An antibody Fv against a Thermaerobacter nucleotidyltransferase domain protein

A tryptophan lay at the heart of the site, flanked by two others along the same helical stretch and bordered by charged side chains. This surface belonged to a nucleotidyltransferase domain-containing protein from Thermaerobacter, and the binder was an antibody Fv. Every structure and binding outcome described here was predicted by computation, and none came from an experiment.

Target sequence: MDEGLRRVFPAAADSEREALGMAVGRVLAEWDELDFALGFGSFFEGLPYRDLDVALHSRDGRPLDEATLAAIGRACERVVRLPVDVVDLVAAPLPLRFWASRGIALLVRNPERLADWKERTWLAYWDMAWMYRQQWRDLVRP

Starting Fv: VH: QVQLVQSGAEMKKPGASVKVSCKASGYTYTDSLDHWVRQAPGQGLEWMGWILFAFGRTNYAQKFQDWVTMTRDTSINTAYMELRLRSDDTAVYYCARFTIVSPTEIRSDWGQGTLVTVSS VL: DIQMTQSPSFLSASVGDRVTITCRASQGIGNYLAWYQQKPGKAPKLLIYAASTLARGVPSRFGGSGSGTEFTLTISSLQPEDFATYYCQQLSLESGTFGPGTKVEIK

Predicted complex (target, then binder):
Amino acid sequence: MDEGLRRVFPAAADSEREALGMAVGRVLAEWDELDFALGFGSFFEGLPYRDLDVALHSRDGRPLDEATLAAIGRACERVVRLPVDVVDLVAAPLPLRFWASRGIALLVRNPERLADWKERTWLAYWDMAWMYRQQWRDLVRP
Amino acid sequence: QVQLVQSGAEMKKPGASVKVSCKASGYTYTDSLDHWVRQAPGQGLEWMGWILFAFGRTNYAQKFQDWVTMTRDTSINTAYMELRLRSDDTAVYYCARFTIVSPTEIRSDWGQGTLVTVSS
Amino acid sequence: DIQMTQSPSFLSASVGDRVTITCRASQGIGNYLAWYQQKPGKAPKLLIYAASTLARGVPSRFGGSGSGTEFTLTISSLQPEDFATYYCQQLSLESGTFGPGTKVEIK
């Protein structure tokens, strides 16, 4: 996304990824409109990274507005002192939702709702996988 | 290298059940879609259904809806197919694992097959 | 309940020939069609999925085309290792119905 404007950090150690994931989760918990959040992308996969990718899902299933997303991103950045990119899962295209669904949990208010969302996402992705081949290549960048 | 190893051949009578296992080795993917397919001697391939390995969700072919149960144990990376047998269920039973390995590539891996012989 | 048919049921061809196998679905299935090769005593091998996408490691002489209700598998120059039985399959979350197969023998 925001490429070439920020330096690339070396892969974070397992303990650092766990600690920063917990710190992000504590920040996110202050936002009552969030149901769950997932960490995905290079940082959470233990690869060299430019930012922390954080996916958010609202409690009411409606898209979060841009001001809210920006405020959440800034709140996370203040705590972790690294760039944070936030994604709204309600508004995200299916390939991005599938990628994020394989990430780690940062905030889970109800484990059953998260599991149901993942199952629906995975079924939808398998149903559409053959047809998304070309588009998926363009959207997903490690 | 992915390898699917199925349980050994079985001989059964009509009315008994058989439970065939399919264990994946060489990797620990849990995001697979696992199909079961059978082939009677000298006949074509017949689809029985699939299981979404991570969640246990199943979809059975209508012919098998009341006869087959597909399950899995994620802790040992093993899928199971249990079939209540009738006299015409003699066949080789295959597991086939589909995995998304990249945005542009789907991988298919097949077990070696399990012969189930039903005789009165 | 989708029915799948294949034609021909059997063909005999020489090394180097172009071979075409047709698969028909009783209802439209979009591009949810796979092709398999099976040799005696072996598990099937996936050749093509999504009607035209070649699976990893499959030689480029294999090709697939079609959509809706009519699909073809083409082998552009038949090789000795290509004699086998070929199956089409509706491959989707709704169904995995196979066609009856086409046996390809070398003259």

Numbering runs sequentially along each chain rather than by an antibody scheme, and binder residues are marked VH or VL. In the starting model, CDR-H1 and CDR-H3 met the central tryptophan, target W126. CDR-H2 covered target W122 and L123, while VL gathered around target W130. Each variant was made from, and compared with, the best design so far, called the reference.

1. With VH I106M and VL L91Y, the complex was predicted to form far less readily. VH I106 had rested against target W126, A129 and W130, and VL L91 against W130, so both mutations fell beside the same indole ring. The variant could not be placed reliably on the target, leaving no new contacts to inspect. A longer methionine and a bulkier tyrosine may have crowded this spot, but their effects could not be separated. The starting design remained the reference.

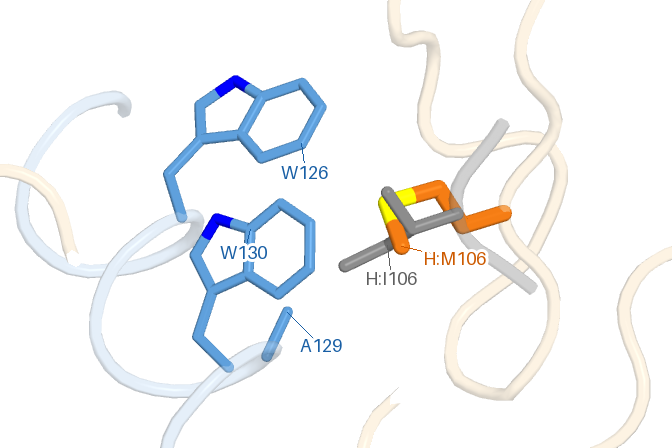
VH I106M beside target W126, A129 and W130, with the old side chain in gray, the new one in orange and target residues in blue. Only one of the repeated predictions is pictured each time, with dashes for its possible hydrogen bonds; the discussion ignores those that don't recur across predictions.

2. For VH A54W with VL A50I, the computed result was essentially unaltered binding. The tryptophan in CDR-H2 touched target W122, as the alanine had, and the isoleucine in CDR-L2 kept target W130 while also reaching R133. Elsewhere, VH D31 picked up target F98 and VH F55 picked up target A115. There was evidently room for larger side chains, but the added contact brought no net benefit, and neither mutation was kept.

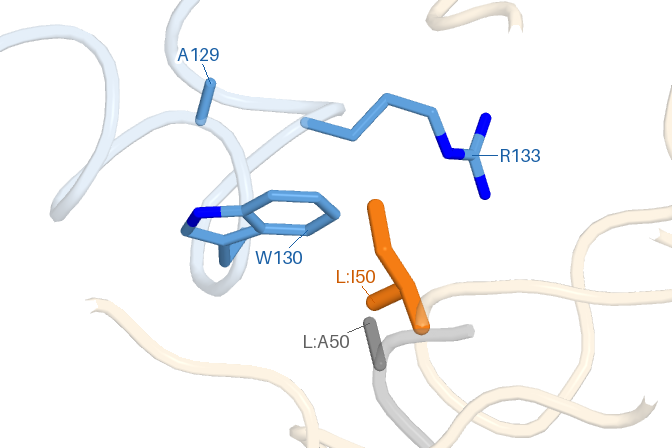
VL A50I with target A129, W130 and R133.

3. Predicted binding after VH F55Y was worse than that of the reference. This CDR-H2 phenylalanine had lain across target K118, E119 and W122, and the tyrosine variant gave no dependable model of the complex. Since the only difference was a hydroxyl, the ring's tip may have had little room, or no partner to compensate for burying a polar group. Phenylalanine stayed.

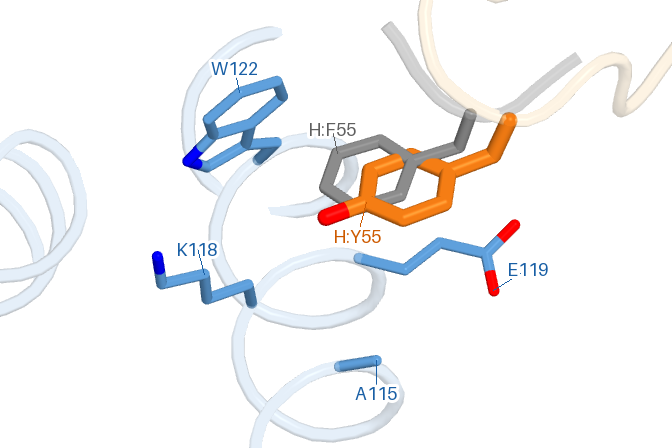
VH F55Y with target A115, K118, E119 and W122.

4. When the Fv carried VH T104Q and VL L93K, the complex was expected to form less readily. VH T104 in CDR-H3 had touched target R133 and R137, with a backbone hydrogen bond to R133. VL L93 in CDR-L3 had nestled against target L123, W126 and D127. The variant's position on the target was uncertain. Lysine might in principle have paired with D127, but it put a charge beside two hydrophobic residues, which could explain the loss, although the glutamine may also have contributed. Both were dropped.

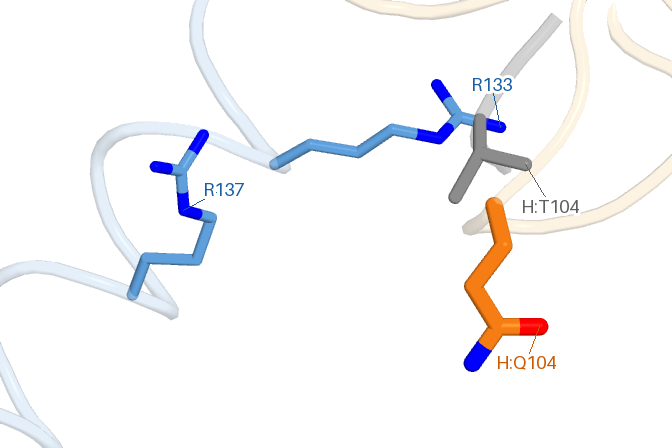
VH T104Q with target R133 and R137.

5. The calculation for VH T99S with VL L91I gave tighter binding. The serine in CDR-H3 only grazed target W126, like the threonine before it, and the isoleucine in CDR-L3 kept the leucine's contact with target W130. The visible gains were elsewhere: VH D31 and VH I100 reached target F98, and VH F55 reached target A115. These conservative changes may have let the loops settle better, though the VH D31 and VH F55 contacts had also appeared in variant 2 without benefit. The pair was carried forward as the new reference.

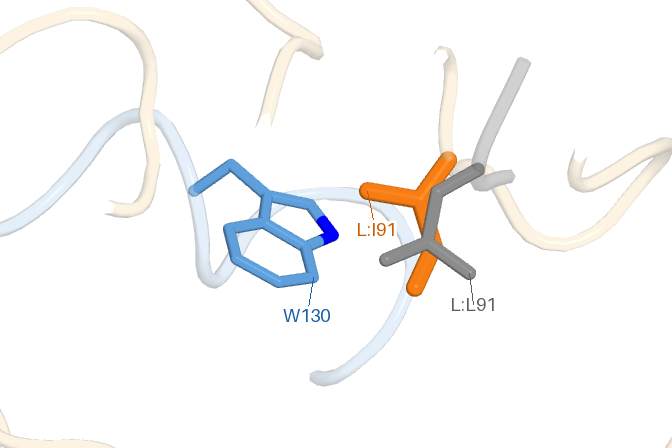
VL L91I with target W130.

6. After VH L33F and VH A54M, modelled binding fell below that of the reference. The phenylalanine in CDR-H1 retained target W126 and extended to target L123, while the methionine stayed against target W122. Meanwhile VH W50 lost its own contact with L123, suggesting that the new ring had displaced it. Tryptophan had been accommodated at VH 54 in variant 2, which made VH L33F the likelier cause, though this was not tested alone. The reference was unchanged.

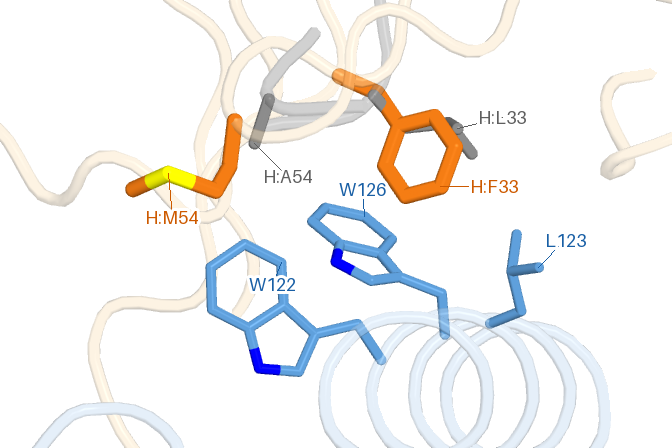
VH L33F and VH A54M with target W122, L123 and W126.

7. Given VH S108A and VL A55Q, the complex was predicted to form more readily. Neither position, in CDR-H3 and CDR-L2 respectively, made a stable contact with the target before or after mutation. Yet VH Y29 now lay against target R102, and VH I100 reached target W99. Any effect was presumably indirect, perhaps through loop shape or the way VH and VL sat together, and the contacts did not reveal which mutation mattered. Both entered the reference.

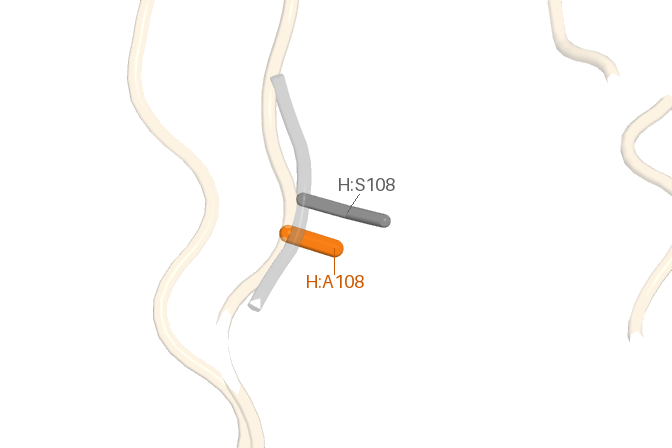
VH S108A, with no target residue close enough to be drawn.

8. Computed binding for VH D31N with VH S102T was weaker. The asparagine in CDR-H1 preserved the aspartate's contacts with target F98 and W122 and its backbone hydrogen bond to target W126, but it could not form the salt bridge to target R102. In CDR-H3, the threonine gave up the serine's faint touch on target W99. VH Y29 also left R102, and VH I100 left target F98 and W99. Loss of the charge pair was a plausible reason for this loosening, with the caveat that both loops had changed. Neither mutation was retained.

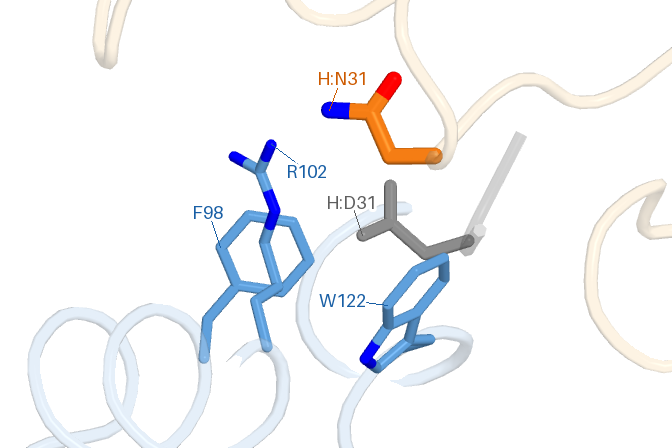
VH D31N with target F98, R102 and W122.

9. With VL I91N and VL E94S, predicted binding was far worse than that of the reference. The serine made no lasting contact, but it removed a negative charge close to target D127, which would ordinarily be expected to help. The asparagine still touched target W130, now offering a polar amide where a hydrocarbon had been. Across the interface, VH Y29 lost target R102 and VH D31 lost target F98. Together with variants 1 and 5, this suggested a preference for a medium-sized aliphatic residue at VL 91, although that position never changed alone. The pair was discarded.

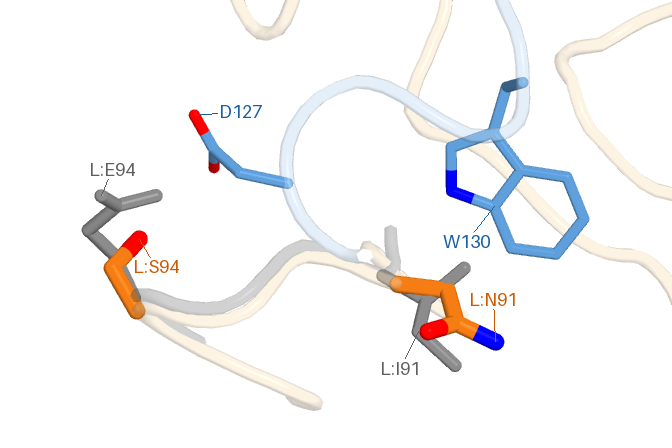
VL I91N and VL E94S with target D127 and W130.

10. Once VH S32R and VH I100V were introduced, the modelled complex formed less readily. Position 32 in CDR-H1 had no settled contact as either serine or arginine. The valine in CDR-H3 kept target F98, Y125 and W126 and the backbone hydrogen bond to target R102, but it no longer reached target W99. VH D31 gained some packing against R102. The isoleucine's extra carbon may have helped fill this aromatic pocket, and a new positive charge next to the VH D31 salt bridge may also have been unfavorable. The reference stood.

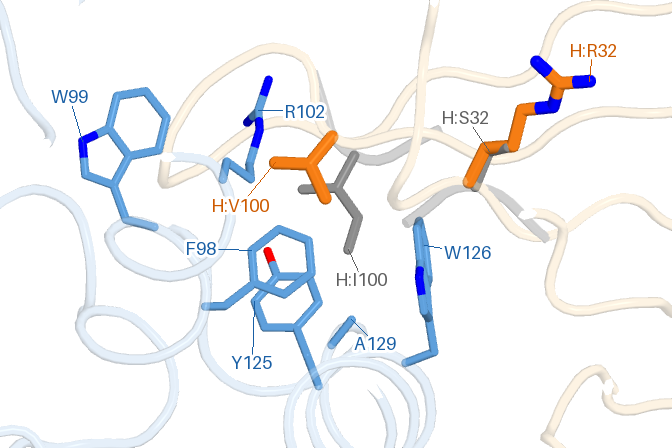
VH I100V and VH S32R with target F98, W99, R102, Y125, W126 and A129.

11. For VH F98R with VL Y49F, the prediction was much weaker binding. The arginine in CDR-H3 still touched target W126, but replaced an aromatic ring with a flexible, charged side chain. The framework residue VL Y49 had leaned on target W130, a contact that phenylalanine did not maintain. VH Y29 lost target R102, and VH I100 lost both target W99 and its backbone hydrogen bond to R102. Arginine can stack well on tryptophan, but here the cost of burying its charge may have outweighed that. Either mutation could have contributed, and both were set aside.

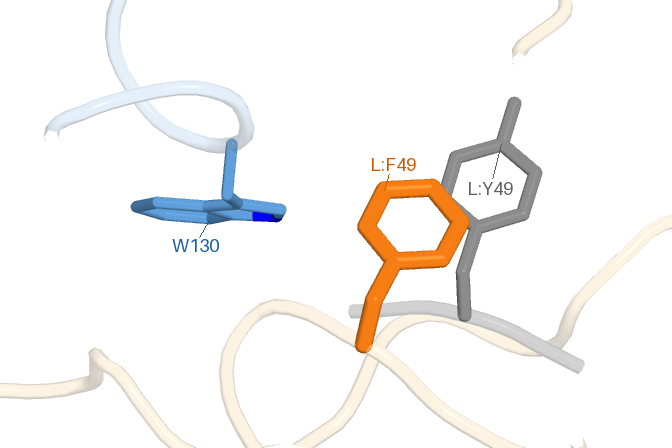
VL Y49F with target W130.

12. Binding after VH T30D was predicted to be better than that of the reference. The threonine in CDR-H1 had only brushed target W122, whereas the aspartate sat properly against it. As this mutation came alone, the improvement could be assigned to it. Closer packing was one possible reason, and extra negative charge on a loop facing target R102 was another, although no new salt bridge appeared. This variant became the reference.

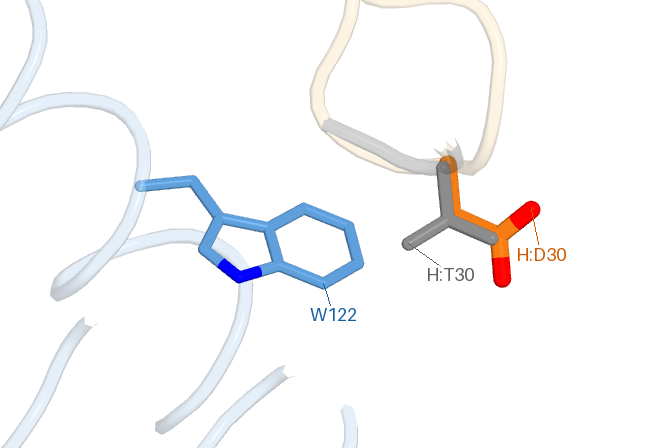
VH T30D with target W122.

13. With VH D31Y and VH S102I in place, the complex was expected to form far less readily. The tyrosine touched target F98, R102 and W122 and kept the backbone hydrogen bond to target W126, but the salt bridge was gone. VH S102, which by now made a backbone hydrogen bond to target R133, lost its hold on becoming isoleucine. VH I100 also came away from target F98 and W99 and lost its hydrogen bond to R102. As in variant 8, removing the acid while enlarging the serine coincided with a retreat of CDR-H3, so the two causes remained entangled. Neither mutation was kept.

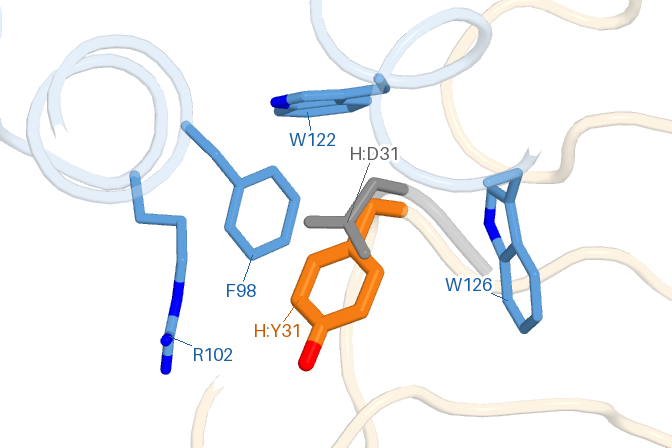
VH D31Y with target F98, R102, W122 and W126.

14. The computed effect of VH Y29W with VL Y32E was binding that hardly changed. The tryptophan lay against target R102 as the tyrosine had. In CDR-L1, the glutamate gave up the tyrosine's contact with target W130 and its hydrogen bond to the backbone of target D127, and brought a like charge near that aspartate. VL N31, however, gained a hydrogen bond to the backbone of W130. That bond, or the larger ring against R102, may have offset the losses. The reference was retained.

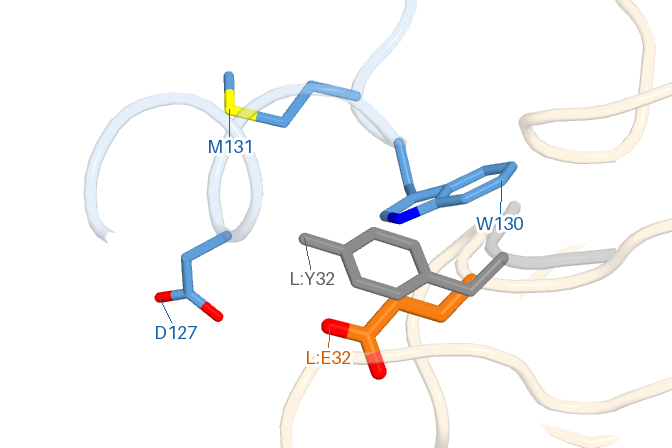
VL Y32E with target D127, W130 and M131.

15. Modelled binding after VL S52L was on par with that of the reference. The serine in CDR-L2 had made no regular contact, and the leucine reached target Q134 at the rim of the site. At the same time, VH I106 and VL Y49 lost their contacts with target R133. The mutation seemed to exchange one peripheral interaction for others, and it was not adopted.

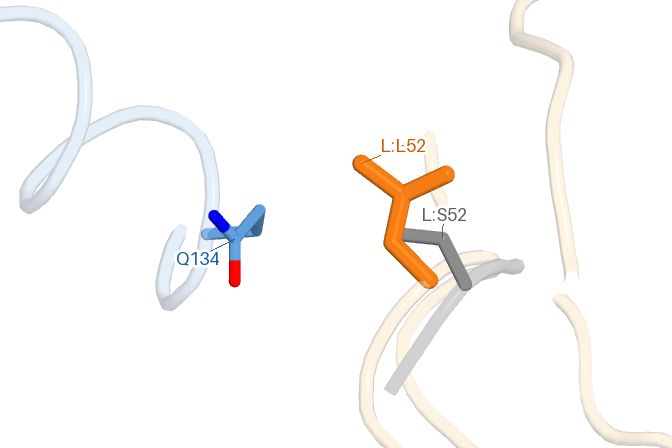
VL S52L with target Q134.

16. When the Fv underwent VH L52N, the complex was predicted to form far less readily. This CDR-H2 leucine had met target L123, and with asparagine no trustworthy bound arrangement emerged. The two side chains are similar in size, so the result pointed to polarity: an amide pressed against leucine would give up water without gaining a hydrogen-bond partner. Leucine was kept.

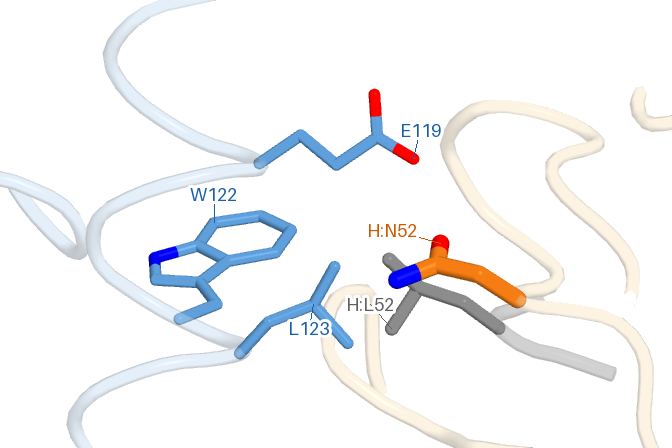
VH L52N with target E119, W122 and L123.

17. For VH W50I with VH R57K, the calculation gave much weaker binding. Both CDR-H2 residues had touched target L123, and the arginine had also lain along target E119 and formed a salt bridge with it. The variant could not be positioned with confidence. Isoleucine preserved hydrophobicity and lysine preserved charge, but both were smaller and lacked the flat groups they replaced, so they may have left L123 poorly covered. Neither was carried forward.

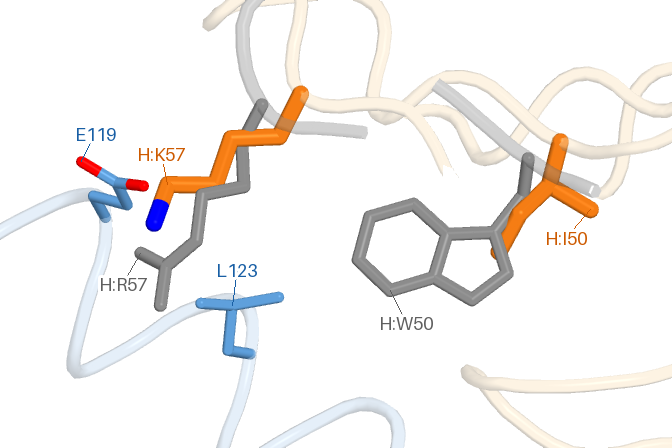
VH R57K and VH W50I with target E119 and L123.

The best design overall was variant 12, which combined VH T30D, T99S and S108A with VL A55Q and L91I. It was predicted to bind far better than the starting Fv, and its interface was modelled with confidence.

Final Fv: VH: QVQLVQSGAEMKKPGASVKVSCKASGYTYDDSLDHWVRQAPGQGLEWMGWILFAFGRTNYAQKFQDWVTMTRDTSINTAYMELRLRSDDTAVYYCARFSIVSPTEIRADWGQGTLVTVSS VL: DIQMTQSPSFLSASVGDRVTITCRASQGIGNYLAWYQQKPGKAPKLLIYAASTLQRGVPSRFGGSGSGTEFTLTISSLQPEDFATYYCQQISLESGTFGPGTKVEIK

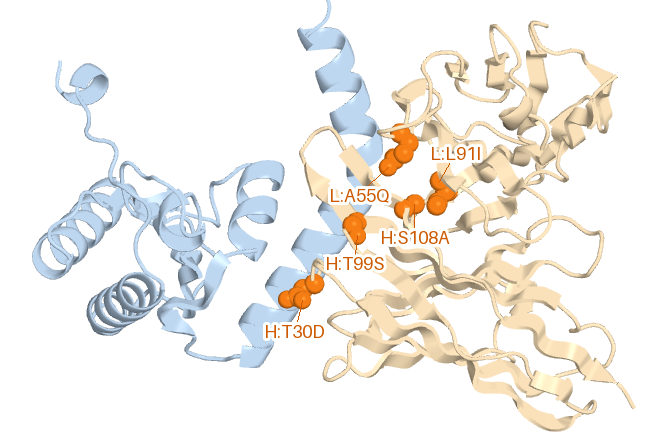
The final complex, with the target in pale blue, the binder in pale orange and side chains that differ from the start as orange spheres.

Taken together, the predictions favored close hydrophobic packing along the target's helical face. Target W126 was surrounded by aliphatic VH L33, I100 and I106, aromatic VH F98 and VL L93, with VH I100 also reaching the pocket at target F98 and W99. Target W130 was held by VH I106, a medium-sized aliphatic residue at VL 91 and the rings of VL Y49 and Y32, the last seemingly replaceable. Around target L123 and W122, single mutations gave the clearest preferences: leucine over asparagine at VH 52, phenylalanine over tyrosine at VH 55, and aspartate over threonine at VH 30. The best design also kept VH W50 there, and paired VH D31 with target R102 and VH R57 with target E119, with a small serine at VH 102.

The predictions argued against putting polar or charged groups into the hydrophobic core, enlarging its residues or giving up the salt bridge to target R102, though much of that evidence came from paired mutations. Extra bulk at the rim brought no net gain. What they favored was an intact core, with modest adjustments in and behind the contacting loops.